Mutational analysis of a minibinder against a Papilio polytes chemosensory protein

A loop lysine, flanked by an aspartate and a second lysine, marks the binding site on the target, a chemosensory protein from Papilio polytes. Nearby helices present hydrophobic and charged side chains to a 92-residue minibinder. All structures and binding effects described here are computed predictions, not measurements.

Target sequence: MKCILLLPILMAVVAAETYSTENDNLDIEAVVRDLPTLISFLDCFNDKKPCDEVQADFKNDMPEAFENACAKCTAAQKHIFKRFLEECEKKAPEDLKALKKKYDPDSKHYAKLVAAISKS

Starting binder: QTLLEELEKRKEEIESAEDYFPEEPSEEVEINGKIYDFEVNVYVYSEDGKVKVYYIRLLVNGKLIADAVSTSLEEALEEIEKAKEEFIKENQ

Folding the sequences together gives this model.
Amino acid sequence: MKCILLLPILMAVVAAETYSTENDNLDIEAVVRDLPTLISFLDCFNDKKPCDEVQADFKNDMPEAFENACAKCTAAQKHIFKRFLEECEKKAPEDLKALKKKYDPDSKHYAKLVAAISKS
Amino acid sequence: QTLLEELEKRKEEIESAEDYFPEEPSEEVEINGKIYDFEVNVYVYSEDGKVKVYYIRLLVNGKLIADAVSTSLEEALEEIEKAKEEFIKENQ
Repeated sequence: MKCILLLPILMAVVAAETYSTENDNLDIEAVVRDLPTLISFLDCFNDKKPCDEVQADFKNDMPEAFENACAKCTAAQKHIFKRFLEECEKKAPEDLKALKKKYDPDSKHYAKLVAAISKS
Repeated sequence: QTLLEELEKRKEEIESAEDYFPEEPSEEVEINGKIYDFEVNVYVYSEDGKVKVYYIRLLVNGKLIADAVSTSLEEALEEIEKAKEEFIKENQ
């Protein structure tokens, strides 16, 4: 006589998973206003120097955020990313080119990412 | 030296630029039998169209070693030269 093991179906409520919100309060305008500070973030993301804690937090999410057009970003994170990319294009286009080469080497994701965060 | 000599030749060009983006001159430097790739980046920007600021960086083998910010290009280049000399001395 075989006992049928009826495992309870644990219906995990799939909450919208987001990245850590610890740094959602970053003053992005202070970052992008000061060129050395903006370049410091780019240097971290491009592996030119060690990251500080805030920079590392954002860097950890970058590969997936590029691939999925920031689908797991909070509203604050989308706004931070939008402002960051806009100002990089204006003030540090060669560093932005290096960023795209690292995180979107096939040029398949950047346009979708920008579109997804453009209203944030 | 060749790297910083190249920047000195372009000093007037850099100082006349309003939105000059980095020129990335580089050189290979042999120190104690090892080859290092030295690169200098120069950024030029202004705060609200007022005061022109120079941000100069020294990278070695793709890693940031030193940087300098100044309203004087000459002062920033002197800081980078000092950092280059210190790196060379430390790796003898």

That lysine, target K48, lies against binder L59 and K63 and forms a backbone-to-backbone hydrogen bond with binder L64. Binder Y43, Y45 and Y55 cover a hydrophobic patch of target L35, P36 and I39, while binder R57 pairs with target D43 and D95. Below, target residues are labelled as such, and all others belong to the binder. Each round starts from the baseline, the best design so far.

Round 1. The mutations F21A and R57F, written hereafter as F21->A and R57->F, greatly weaken predicted affinity. The variant cannot be placed reliably on the target. F21 has no stable contact to lose, whereas R57 rests on target I39 and forms salt bridges with target D43 and D95. Removing that charge is a plausible cause, though F21->A may also disturb the fold.

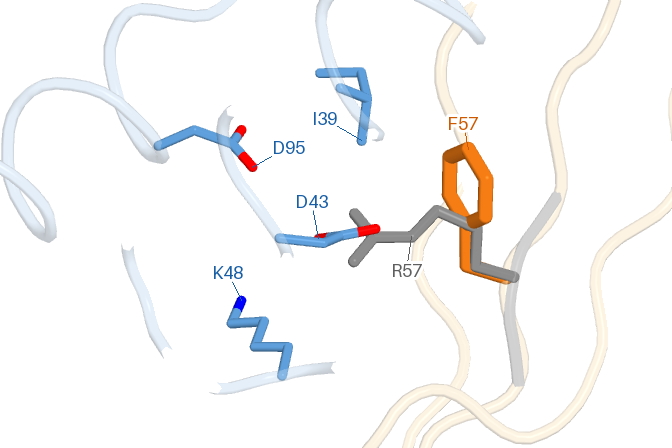
R57->F, overlaid on the earlier pose near target I39, D43, K48 and D95, with the old side chain gray, the new one orange and target residues blue. Each close-up shows one of several predicted models, with close polar atoms joined by dashes; the discussion ignores those that don't recur across predictions.

Round 2. The L64->Q variant is predicted to perform far worse than the baseline. On strand 5, leucine bonds to the backbone of target K48 and leans on target K49; glutamine only grazes them. Since either residue has the necessary backbone atoms, the hydrophobic side chain probably helps position the strand.

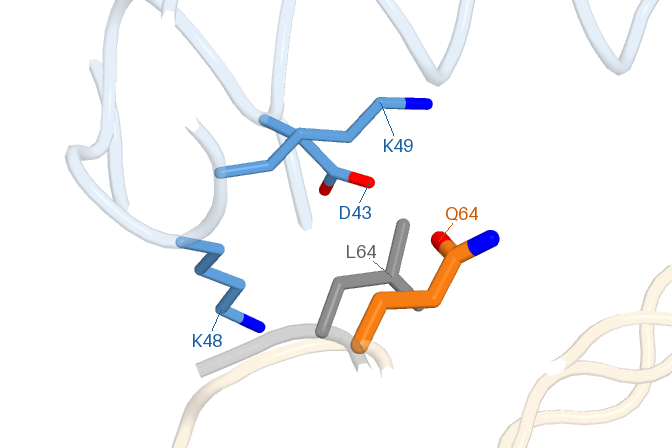
L64->Q beside target D43, K48 and K49.

Round 3. Given P22->R and V44->N, the variant is expected to surpass the baseline. Neither original residue holds a steady contact. From strand 1, R22 reaches target E94 and forms a salt bridge with target D95, and nearby Y20 settles against target K91. N44, on strand 3, merely brushes target L35. A positive charge suits this acidic stretch, but the mutations are not tested separately. Both are carried forward.

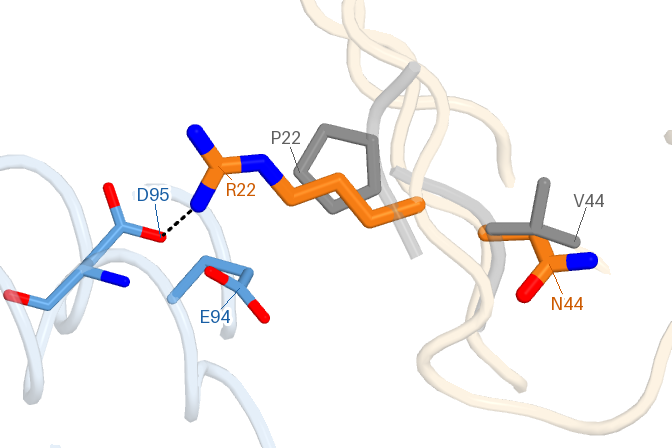
P22->R and V44->N with target E94 and D95.

Round 4. K63->Y weakens predicted affinity. The strand 5 lysine hydrogen-bonds to the backbone of target D47 and lies along target K48, while tyrosine makes only glancing contact with either. The flexible side chain appears to fit this loop better, at least in this design.

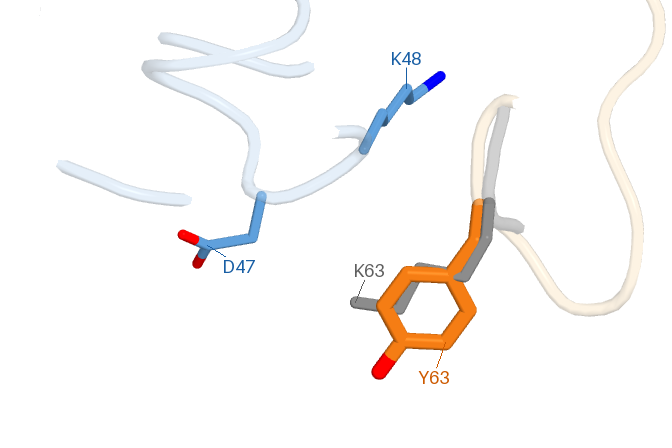
K63->Y beside target D47 and K48.

Round 5. The Y43->N variant performs better than the baseline in the prediction. On strand 3, tyrosine contacts target L35, I39 and D95 and hydrogen-bonds to the last; asparagine scarcely reaches the first two. R22 also loses contact with target E94, and R57 loses its salt bridge with target D95. These losses do not explain the gain. Y43->N joins the baseline.

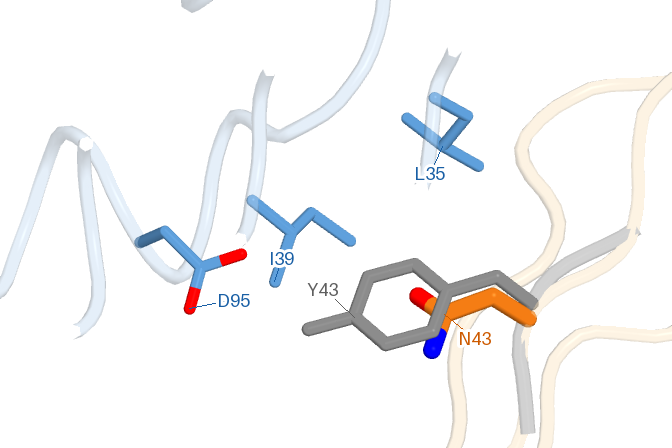
Y43->N with target L35, I39 and D95.

Round 6. With Y20->W and N43->R, binding is expected to fall short of the baseline. Tryptophan keeps the strand 1 contact with target K91 and adds target L35. R43 lies across target L35 and I39 and pairs with target D95, and R22 regains target E94. The added contacts bring no benefit; the larger side chains may crowd each other around target L35, but neither is tested alone.

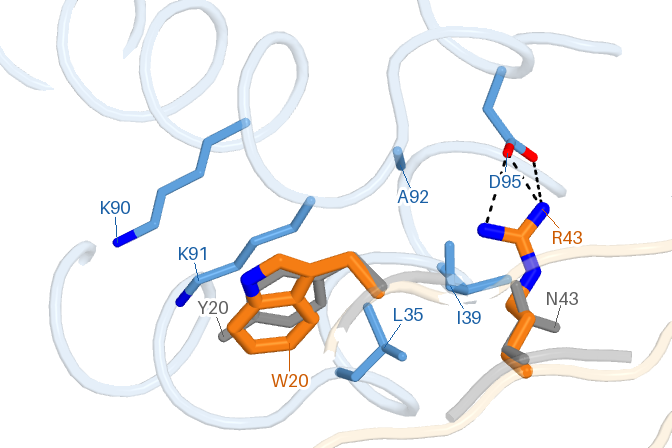
N43->R and Y20->W among target L35, I39, K91 and D95.

Round 7. Together, E24->K and K63->Y sharply reduce predicted affinity. Loop residue E24 sits near the like charge of target D95, so lysine might seem a better match. It does reach target E94, and R57 regains target D95, but R22 loses its salt bridge and Y20 leaves target K91. Y63 again gives up the hydrogen bond to target D47. Either mutation could contribute.

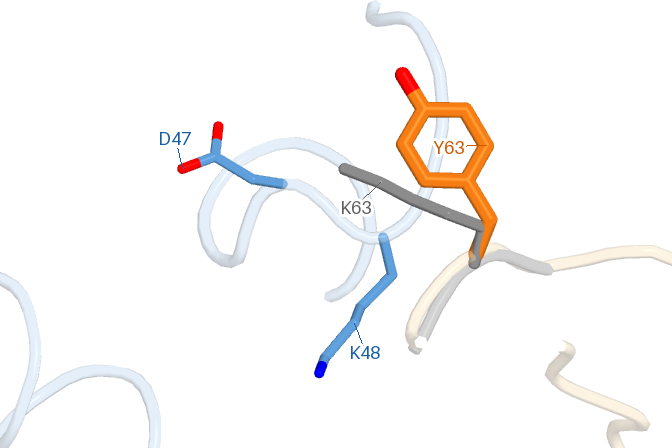
K63->Y, one of this round's mutations, near target D47 and K48.

Round 8. The variant with L3->P and E24->K is modelled as binding worse than the baseline. Neither new residue makes a lasting target contact. Y20 and R22 again lose their partners, and Y45 moves from target L35 to target K91. Proline may also destabilize helix 1, although its effect cannot be separated from the charge reversal.

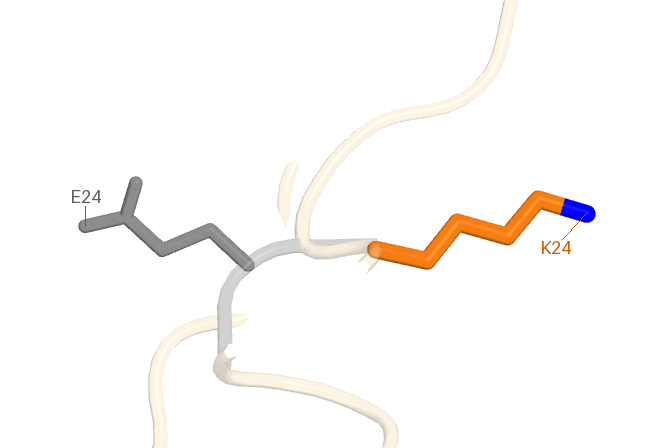
E24->K, with the old binder overlaid on the new pose and no target residue close enough to draw.

Round 9. Given Y20->Q and G62->Y, the variant is expected to trail the baseline. Glutamine trades target K91 for target A92, P93 and E94, hydrogen-bonding to the backbone of the last and to target D95. R57 replaces R22 as the salt-bridge partner of target D95. Loop position 62 only skims target D47 and K48 with either residue. The new polar contacts may not repay those lost, or the loop may need glycine's flexibility.

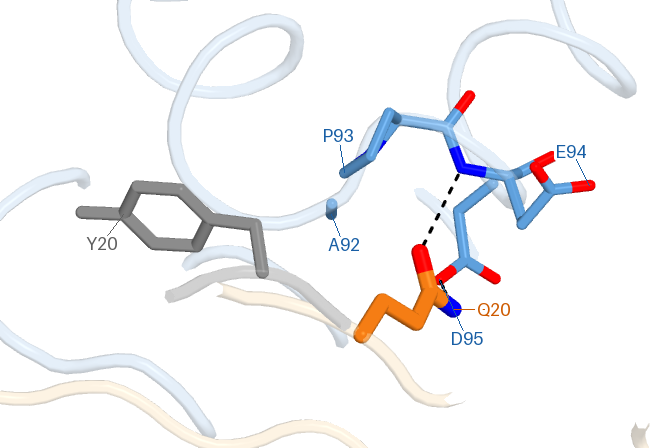
Y20->Q near target A92, P93, E94 and D95, with the old binder overlaid on the new pose.

Round 10. Combining Y20->N with K63->Y greatly weakens computed affinity. Asparagine stays against target K91 and adds a hydrogen bond to the backbone of target K90, while Y63 loosens the hold on target D47 and K48. Renewed contacts of R22 with target E94 and R57 with target D95 do not compensate. This round cannot apportion the loss.

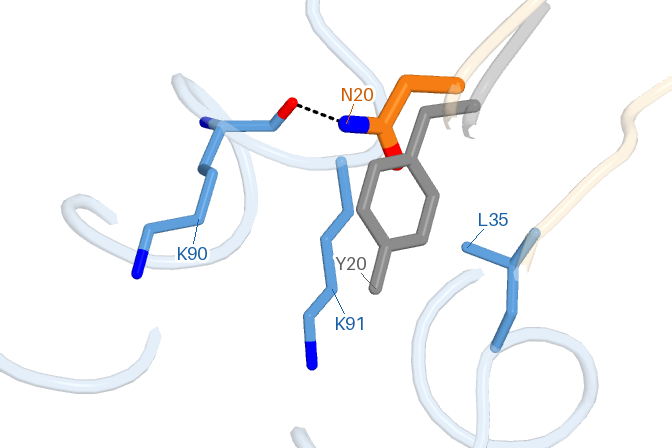
Y20->N with target L35, K90 and K91.

Round 11. The variant carrying E24->K alone is predicted to perform far worse than the baseline. K24 meets target E94, but R22 loses its salt bridge with target D95, Y20 slides from target K91 to target P93, and Y45 exchanges target L35 for target K90. The R22 bridge disappears in all three K24 variants, suggesting that E24 helps orient the arginine or that a nearby lysine displaces it.

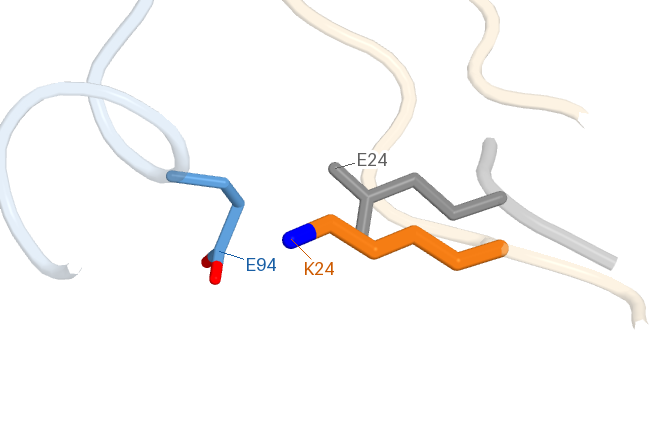
E24->K beside target E94.

Round 12. Given E27->V, binding is expected to fall far short of the baseline. This strand 2 position has no stable target contact before or after. Nevertheless, Y45 leaves target L35 and P36 for target K91, while N43 gains target I39 and R57 pairs with target D95. The effect appears indirect, and the contacts do not reveal how it arises.

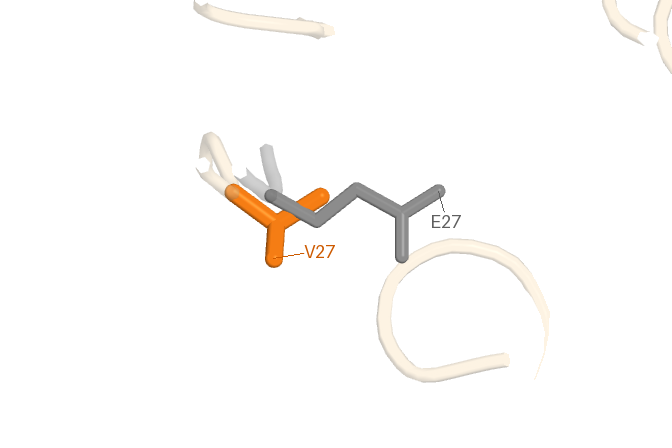
E27->V, with no target residue close enough to draw.

Round 13. K63->Y with L64->V lowers predicted affinity. Valine preserves the backbone hydrogen bond to target K48, unlike the earlier glutamine, but rests against that residue instead of target K49. L59 loses its contact with target K48, and Y63 hardly engages the loop. The shorter, branched valine may alter packing here, though it is not tested alone.

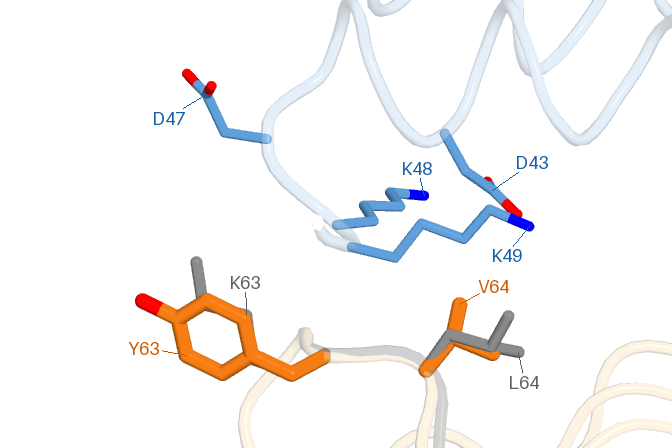
L64->V and K63->Y with target D43, D47, K48 and K49.

Round 14. The K63->Y variant, now in a design containing N43, is predicted to perform on par with the baseline. As in round 4, tyrosine loses the hydrogen bond to target D47 and close contact with target K48. This time R22 gains contact with target E94, which may offset the loss. The value of K63 seems to depend on context, and the baseline keeps it.

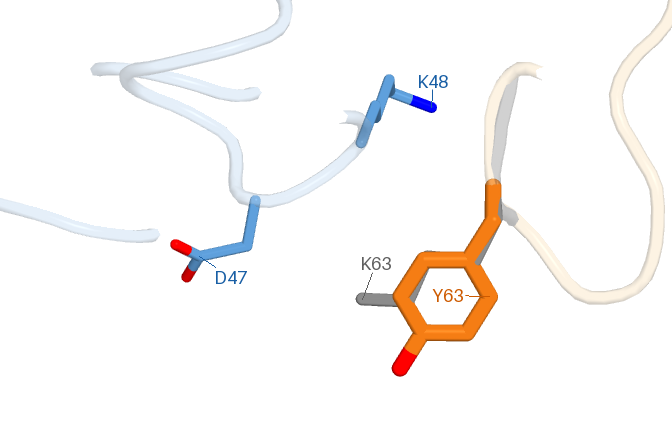
K63->Y next to target D47 and K48.

Round 15. Given V69->A, the variant is expected to roughly equal the baseline. On strand 5, valine only brushes target P36, and alanine has no steady contact. So marginal an interaction probably contributes little. The mutation is not carried forward.

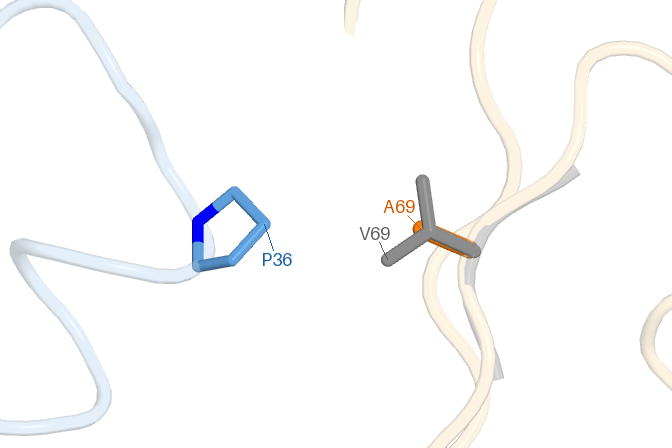
V69->A near target P36.

Round 16. Y20->N alone greatly weakens predicted affinity. Asparagine still contacts target K91, N43 gains target L35, and R57 pairs with target D95, so the contacts do not account for the decline. A small amide may be a poor substitute for a broad ring against the lysine's hydrocarbon chain. This mutation could suffice to explain round 10.

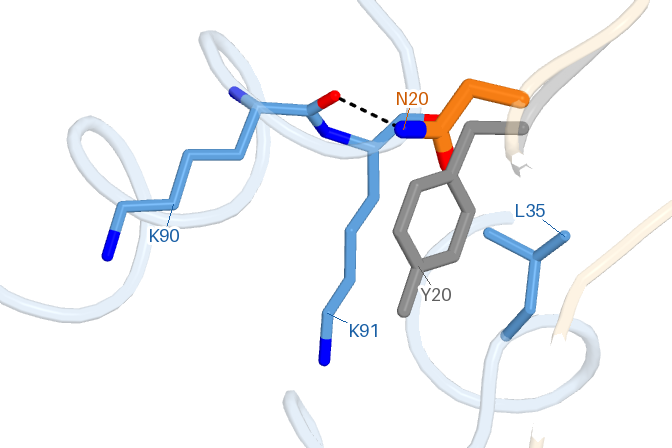
Y20->N near target L35, K90 and K91.

Round 17. The Y20->E variant is modelled as binding far worse than the baseline. Although glutamate could in principle pair with target K91, it finds no steady partner. Y45 shifts from target L35 and P36 to target K91, and K63 no longer lies against target K48. Replacing the tyrosine apparently disturbs the wider interface.

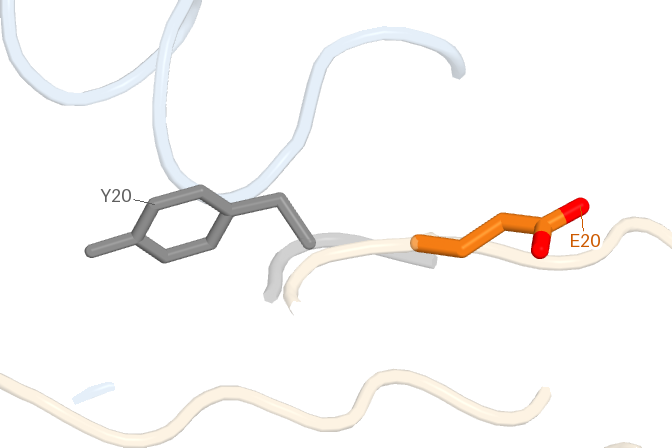
Y20->E, with the old binder overlaid on the new pose and no target residue near enough to show.

Round 18. With Y20->P, binding is expected to fall far below the baseline. Proline contacts target K91 and P93, but Y45 again abandons target L35 and P36, and K63 slips off target K48. Proline lacks both an aromatic ring and a backbone amide hydrogen, so it may compromise packing and strand 1 together.

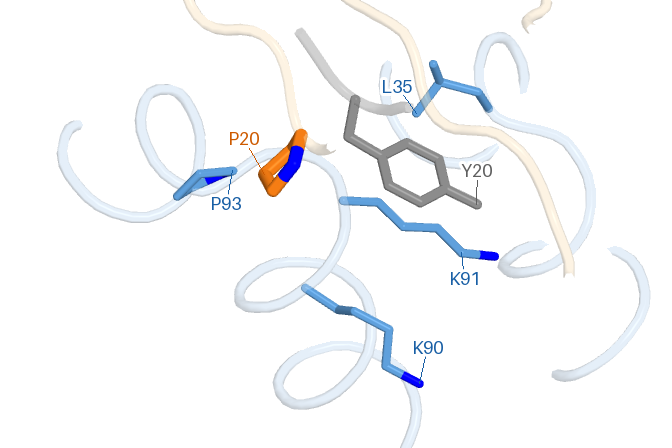
Y20->P among target L35, K90, K91 and P93.

The best design overall is that of round 5, carrying P22->R, Y43->N and V44->N. It is predicted to bind far better than the starting design, and its interface is modelled with confidence.

Final binder: QTLLEELEKRKEEIESAEDYFREEPSEEVEINGKIYDFEVNVNNYSEDGKVKVYYIRLLVNGKLIADAVSTSLEEALEEIEKAKEEFIKENQ

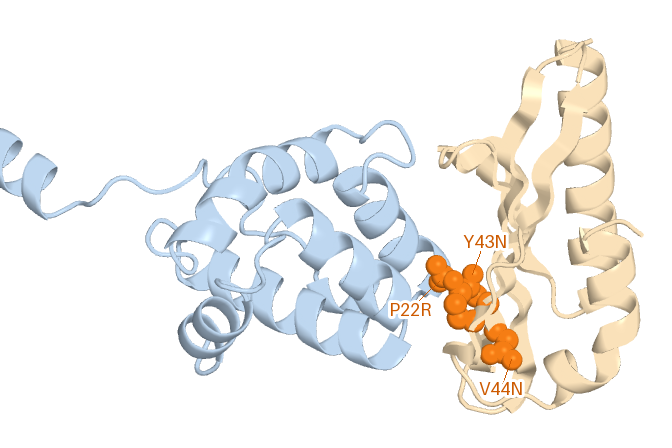
The final complex, with the target pale blue, the binder pale orange and side chains that differ from the start as orange spheres.

The predictions favor a binder that engages three parts of this target. Over the helix bearing target L35, P36 and I39, the preferred design places aromatic Y45 and Y55, with positively charged R57 paired to target D43. At position 43, a small asparagine is preferred to tyrosine despite making less contact. Along the loop from target D47 to K49, L59 supplies hydrophobic packing, and leucine at 64 supports the backbone hydrogen bond to target K48. K63 adds a hydrogen bond whose value varies with the design. Near target K91 and D95, the predictions favor tyrosine at 20 and the salt bridge from R22, which is introduced together with N44.

The predictions argue against asparagine, glutamate or proline at 20, glutamine at 64 and, less certainly, loss of the charge at 57. They also favor keeping E24 and E27, although one sits near a like charge and the other makes no steady target contact. Extra contacts alone do not improve predicted binding, and every variant that moves Y45 off target L35 or breaks the R22 salt bridge fares worse.